Student: The target is a probable nicotinate-nucleotide adenylyltransferase from Actinomycetota: MSLRGSRRFMQPRMRGCRREPRSPGSLPSVSERVGIFGGTFDPIHSAHIAAAKAVRNTLELDRVLLIPAGDPWQKSGRVVADAQARLEMARLAVSGMAGLEVSDIEVLSSEPSITADTLEALAEEGRDLFLILGADAVANMPSWRRLDETRELATIVVVEREGESCVPPGDGWSVEHIKMERFDVSSSLIRERLRQGLPIDGLVPAPTAHYIQEHGLYTQPQ

The starting nanobody is: EVQLVESGGGVVQPGRSLRLSCAASGFTLDDYIMHWVRQAPGKGLEWIGNIAYNGYTVYNPSLKSLVTISRDDSTNTLYLQMNSLRAEDTAIYYCARDASGPEIGFEFDPAYWGKGTLVTVSS

The two are predicted to dock like this:
Amino acid sequence: MSLRGSRRFMQPRMRGCRREPRSPGSLPSVSERVGIFGGTFDPIHSAHIAAAKAVRNTLELDRVLLIPAGDPWQKSGRVVADAQARLEMARLAVSGMAGLEVSDIEVLSSEPSITADTLEALAEEGRDLFLILGADAVANMPSWRRLDETRELATIVVVEREGESCVPPGDGWSVEHIKMERFDVSSSLIRERLRQGLPIDGLVPAPTAHYIQEHGLYTQPQ
Amino acid sequence: EVQLVESGGGVVQPGRSLRLSCAASGFTLDDYIMHWVRQAPGKGLEWIGNIAYNGYTVYNPSLKSLVTISRDDSTNTLYLQMNSLRAEDTAIYYCARDASGPEIGFEFDPAYWGKGTLVTVSS
């Protein structure tokens, strides 16, 4: 089942001009504009997809990279689906969607996932990075390591659900705000429904729902 | 079995202080990032702060002067100290364990939550 969440989620900007490049000493050349959408994706769901599409369309990004977190903390095996399963579910979810891609950069790392490291690895001349965060993630940013480096490497894109507002990251950050329709879906809701044997149609893309069913994911107590 | 049990809530007068506890079992607190979160009546979730596995704390800037997070590894108990309470601090207070490593990009999604403890600030 597909969602009709491709509608505009924020007020359009009234200018028809290209957006100015972020970098100092801007040149007239076109920069590649890449959205960075990190997350556990346990599993990926329709709100993730809607946000990625809304950001890409509103900010005219060339692409959005969905980056599932790796398994850096295996003290008790508490990641519900392993990193390879979460990676495959994300790939299935965006299959055939123009401008949405999945990167395994964090899954392949043997070190804990730190946003600054991922941004450093993706930074290059001629590329502008846009770190895509929901309101909850912005509120949690003070717990992140090496925030000064993240501030220098990326524009923060705050995705605000209908009826929510977010305290911005503060002075010194380059910030874009995007409003989107509220979807009453979360990874935790999906995991709980599966534990109860309830359907998840419409909460995740159909290929991802099929993968979950084939592999019996999220059906055990935990 | 992972369990988180909050306690210490109740009715308290404005201007007073209150310490909430979160007893953890089935895991050790110093292996995880632990969060305090609250939900006032009719509002969404508000993140209060966290304590990392190495003891380092980070707070919501709007609450930083009012709260302190600590833990006692010998009793496996997480604490939230709240000072100078006001009616707007009336909420259900939850402790939560982060499901993954220290940084998660798009959404805050802890795998384990307590049932919460109600704090009512009222004269």

Every structure and binding effect we discuss is computed, not measured.

What do the binder replacements P102G and I104F do?

Tutor: They are predicted to be tolerated, with no clear gain, so the starting design remains the incumbent, our best so far. Both CDR3 positions only graze the target before and after, although binder G101 gains a backbone hydrogen bond with target S113.

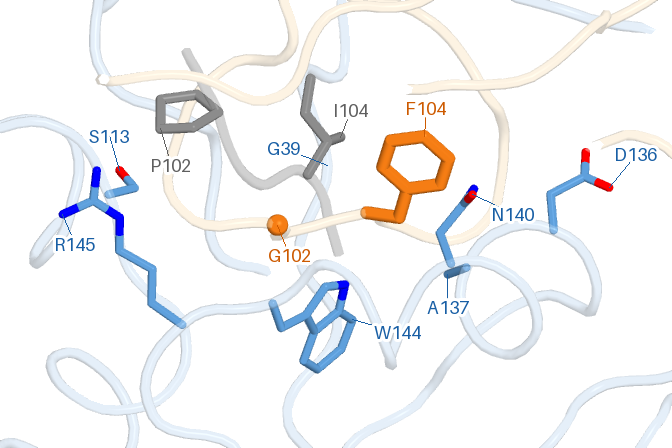
P102G and I104F near target S113 and W144, with old side chains gray, new ones orange and target residues blue. Each close-up shows one of several predicted models, with close polar atoms joined by dashes; the description keeps to bonds found in a majority of the models.

Student: What about E107T with D109Y?

Tutor: This mutant is predicted to bind worse. Binder E107 hydrogen-bonds to target H45 and H48, and binder D109 forms a salt bridge with target R191. Losing both carboxylates plausibly hurts, but the mutant cannot be placed reliably.

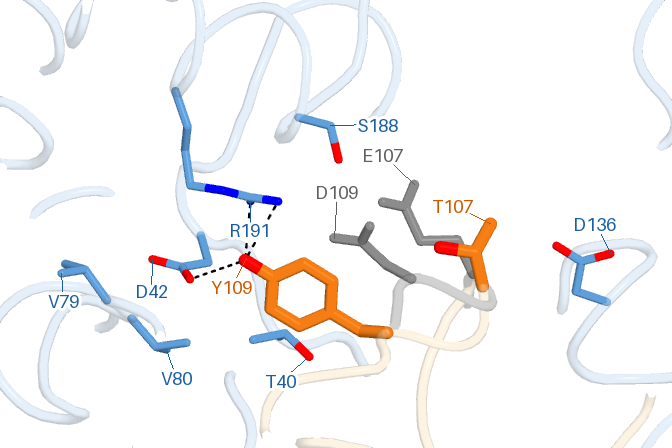
E107T and D109Y near target D136, S188 and R191.

Student: And Y32E with F106M?

Tutor: They are predicted to diminish binding. Binder Y32 has no stable contact, whereas binder F106 nestles among target F37, A51, I132, L133 and V159. Losing that ring from hydrophobic surroundings is the likelier cause, though the new contacts are uncertain.

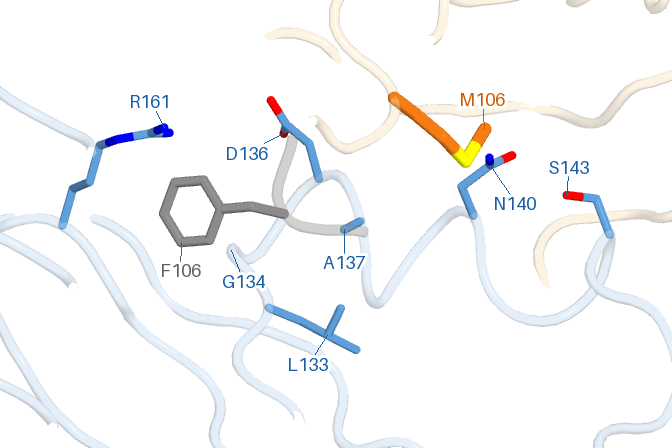
F106M overlaid on the earlier pose, near target L133 and G134.

Student: How do I104T and G105S fare?

Tutor: This mutant is predicted to bind better and becomes the incumbent. Both positions touch the target only lightly before and after, which explains little. Elsewhere, binder Y53 gains a hydrogen bond to the backbone of target S143, which may help.

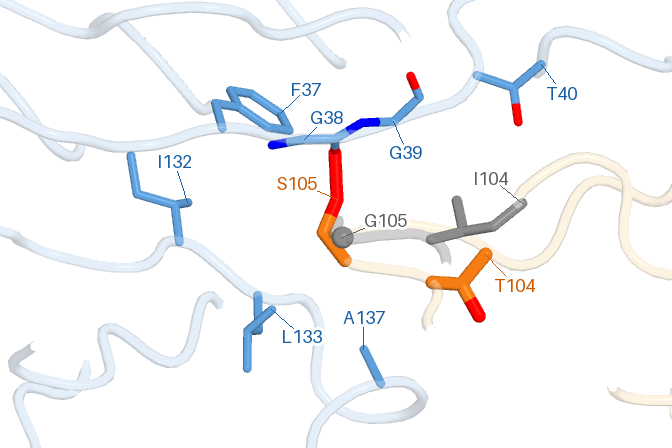
I104T and G105S near target G38, L133 and A137.

Student: What happens with E103Y and S105F?

Tutor: They are predicted to be damaging. Binder E103 hydrogen-bonds to target T115 and the backbone of target R145, which tyrosine may not manage, and phenylalanine may crowd position 105. With no dependable pose, either could be responsible.

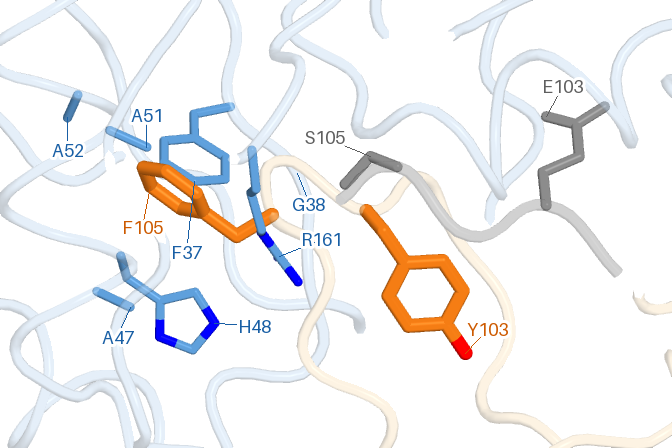
E103Y and S105F overlaid on the earlier pose, near target F37 and H48.

Student: And E103S with F106R?

Tutor: This mutant is predicted to bind far worse. Its placement is unresolved, but serine is probably too short for the glutamate's hydrogen bonds, and arginine would bring charge into the phenylalanine's largely nonpolar site.

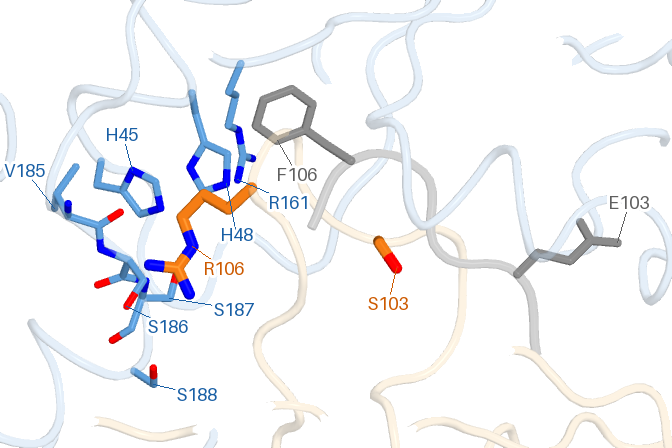
E103S and F106R overlaid on the earlier pose, near target H45, H48 and R161.

Student: What do T104F and F108P do?

Tutor: They are predicted to boost binding, and both are kept. Where threonine only brushes target W144, binder F104 settles against target I36, G38, I67, E106, T115, T118 and L131, a partly hydrophobic pocket suited to a ring. Proline at 108 turns a glancing contact with target D136 into real packing. Phenylalanine at 104 misses this pocket in the first mutant, so the surrounding loop probably matters, and neither replacement earns sole credit.

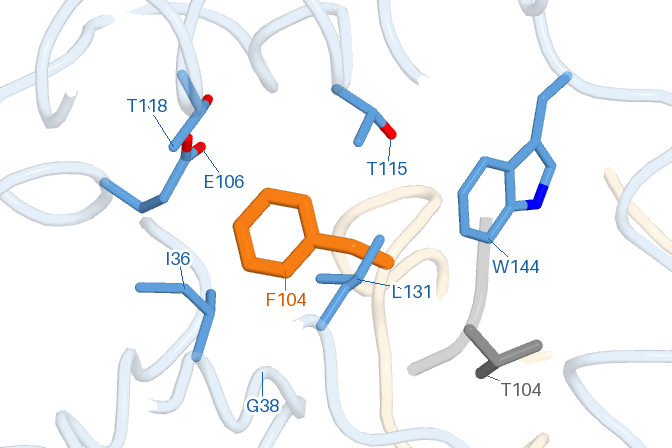
T104F near target I36, T118 and L131, with the old binder overlaid on the new pose.

Student: How about N54I with E107D?

Tutor: They are predicted to diminish binding. Position 54 in CDR2 loses its contact with target S143. The shorter aspartate at 107 keeps the incumbent's salt bridge to target R161 but loses the hydrogen bond to target H48, so charge alone may not suffice.

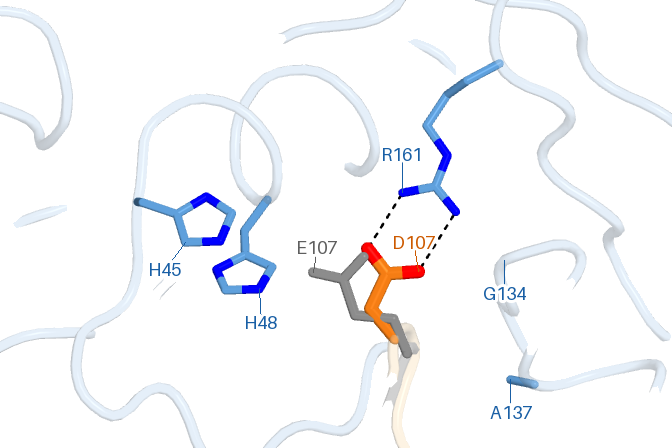
E107D near target H48 and R161.

Student: And N54H with E107V?

Tutor: This mutant is predicted to bind far worse. No trustworthy pose emerges, but valine can offer neither the hydrogen bond nor the salt bridge. That would fit the larger loss, though histidine at 54 may contribute.

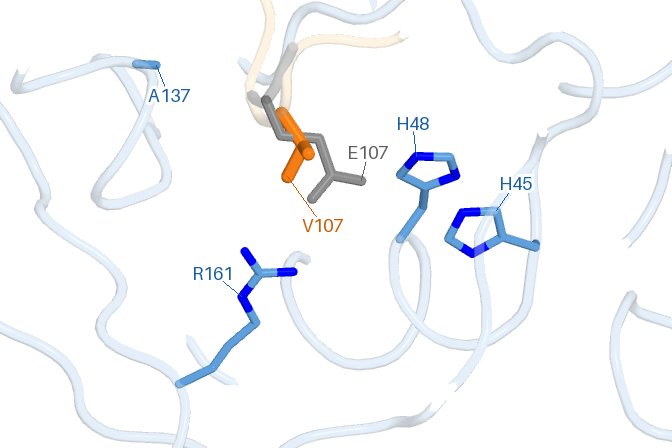
E107V near target H45, H48 and R161.

Student: What comes of R97W with F104V?

Tutor: The pair is predicted to be tolerated, and the incumbent stands. Valine leaves the phenylalanine's pocket for target A137 and N140. Binder position 97 trades a faint touch on target S76 for packing against target W73, and that aromatic contact may compensate.

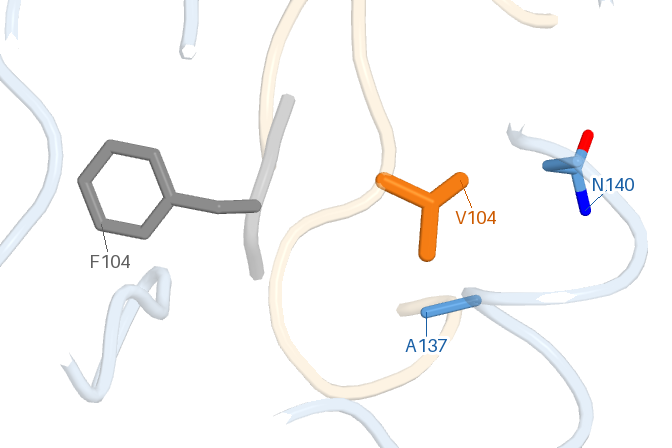
F104V near target A137 and N140, with the old binder overlaid on the new pose.

Student: What if F104V comes with V58N instead?

Tutor: That is predicted to be very damaging. Valine again misses the pocket, and the binder shifts. Position 58 in CDR2 exchanges packing against target A139 and N140 for a hydrogen bond to the latter, while binder N50 loses its own bond to that residue. The two effects cannot be separated.

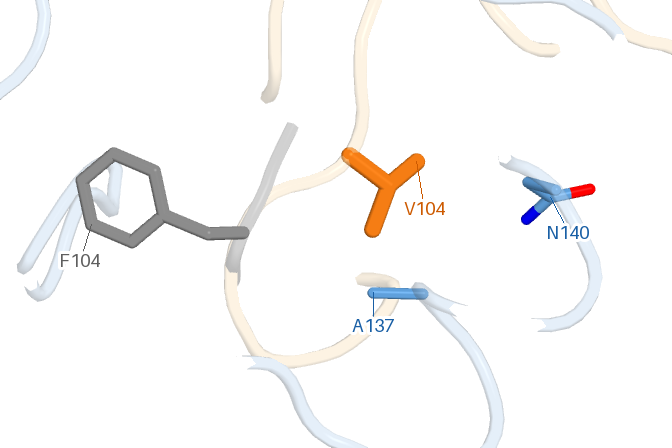
F104V beside target A137 and N140, with the old binder overlaid on the new pose.

Student: And V58Y alone?

Tutor: It is predicted to bind far worse. Tyrosine lies against target D136 and A139 but gives up target N140. Binder N50 and N54 also lose their contacts with target N140 and S143, respectively, suggesting that the bulky ring unsettles CDR2.

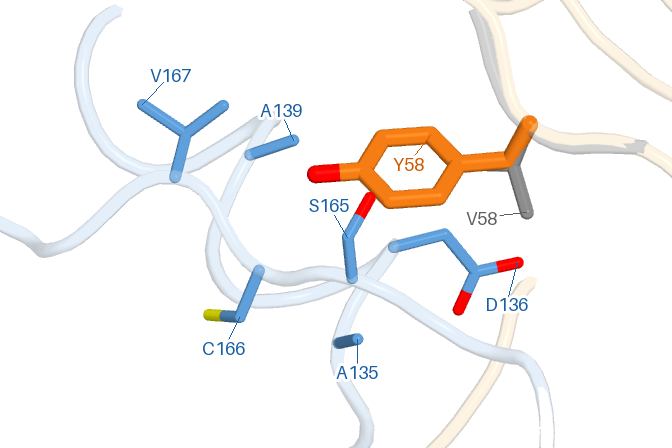
V58Y near target D136 and A139, with the old binder overlaid on the new pose.

Student: What does Y53R do?

Tutor: It is predicted to be advantageous and gives a new incumbent. The tyrosine in CDR2 by now only skims target R145, whereas arginine lies against it and hydrogen-bonds to the backbone of target S143. Those gains apparently outweigh the nearness of like charges and some contacts lost elsewhere.

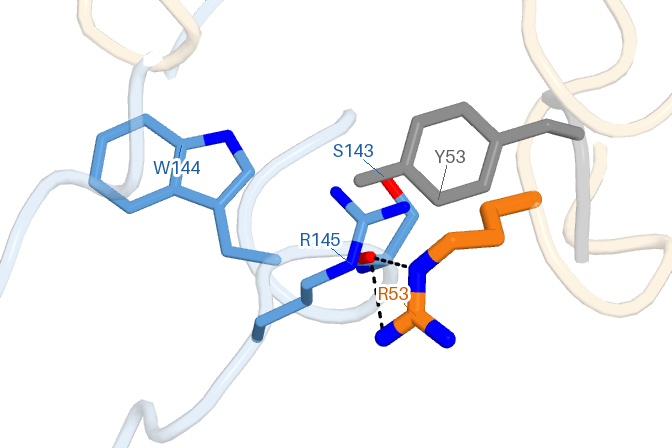
Y53R near target S143, W144 and R145.

Student: How do F104V and P110W fare?

Tutor: They are predicted to diminish binding sharply. The pocket-filling ring is gone, and tryptophan may disturb the loop where the backbone of binder P110 hydrogen-bonds to target S188. The mutant's own contacts remain undetermined.

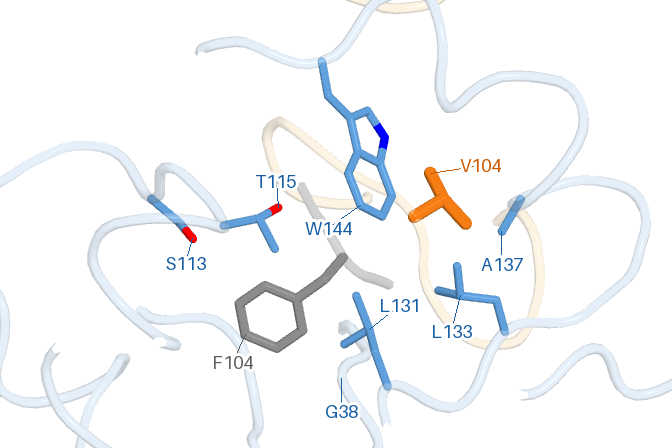
F104V overlaid on the earlier pose, near target G38, T115 and L131.

Student: What about P102L?

Tutor: It is predicted to leave binding about the same and is not kept. Leucine retains proline's contacts with target G39 and A69 and adds target G38 and E106. Binder R97 loses its hydrogen bond to target S76, perhaps cancelling the gain.

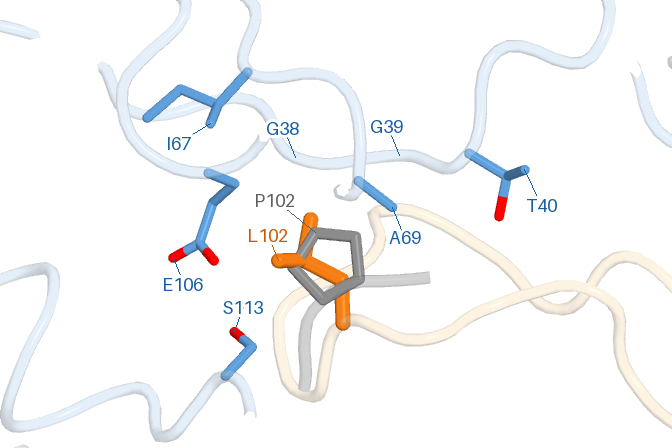
P102L near target G38, G39, A69 and E106.

Student: And R53S?

Tutor: It is predicted to bind far worse. Serine makes no lasting contact, giving up both the hydrogen bond to target S143 and the packing against target R145. Reach seems important here, and a short polar group lacks it.

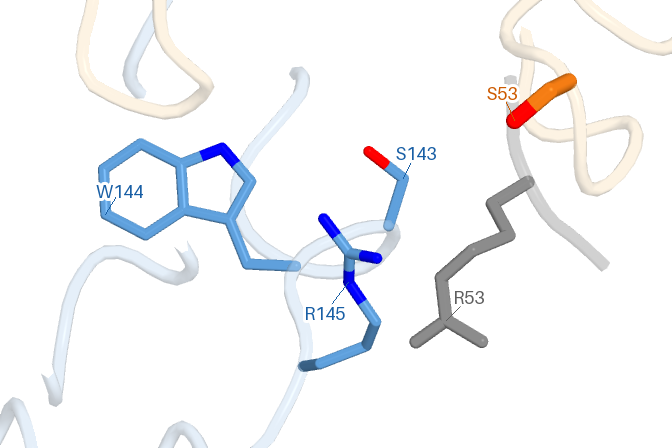
R53S near target S143 and R145.

Student: What do P102Y and S105G do?

Tutor: They are predicted to be damaging. Tyrosine adds packing and a hydrogen bond to the backbone of target I67, while position 105 stays in light contact. Binder R97 loses its bond to target S76, but that also happens with the tolerated P102L, so the contacts leave the result unexplained. Glycine might loosen the loop.

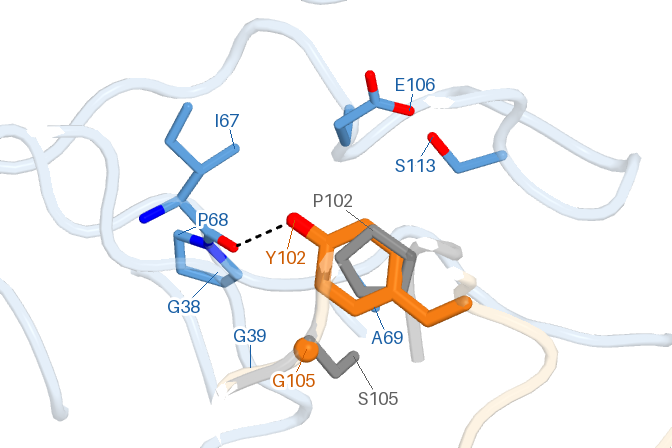
P102Y and S105G near target G38, I67 and A69.

Student: Which design is best overall?

Tutor: The incumbent carrying Y53R, I104F, G105S and F108P, which is predicted to bind far better than the start: EVQLVESGGGVVQPGRSLRLSCAASGFTLDDYIMHWVRQAPGKGLEWIGNIARNGYTVYNPSLKSLVTISRDDSTNTLYLQMNSLRAEDTAIYYCARDASGPEFSFEPDPAYWGKGTLVTVSS

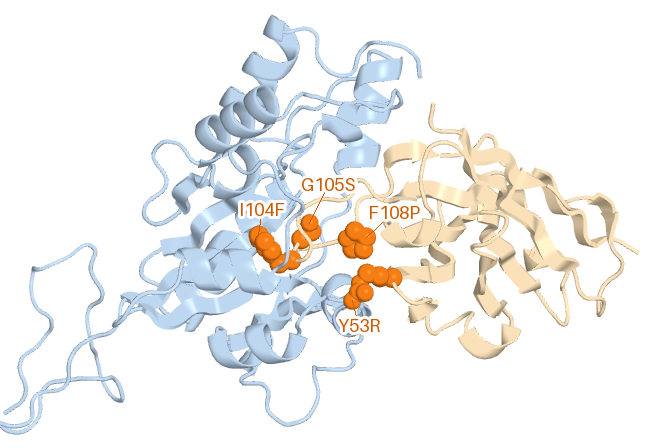
The final complex, with the target pale blue, the binder pale orange and side chains that differ from the start as orange spheres.

Student: So what does this target want from a binder?

Tutor: The predictions favor a CDR3 that combines buried rings with well-placed acids. Phenylalanine at 106 fills the site around target F37 and V159, and phenylalanine at 104, in a loop with serine at 105 and proline at 108, reaches target I36, I67 and L131. Glutamate at 103 bonds to target T115, glutamate at 107 spans target H48 and R161, and aspartate at 109 pairs with target R191. These preferences come from paired replacements, so each one's share is uncertain.

Single replacements make CDR2 clearer: the predictions favor a long arginine at 53, reaching target S143 and R145, and a compact valine at 58, against target A139 and N140. They argue against serine at 53, a bulky ring at 58, removing the acids or putting charge at 106, and they show no reward for extra bulk at 102.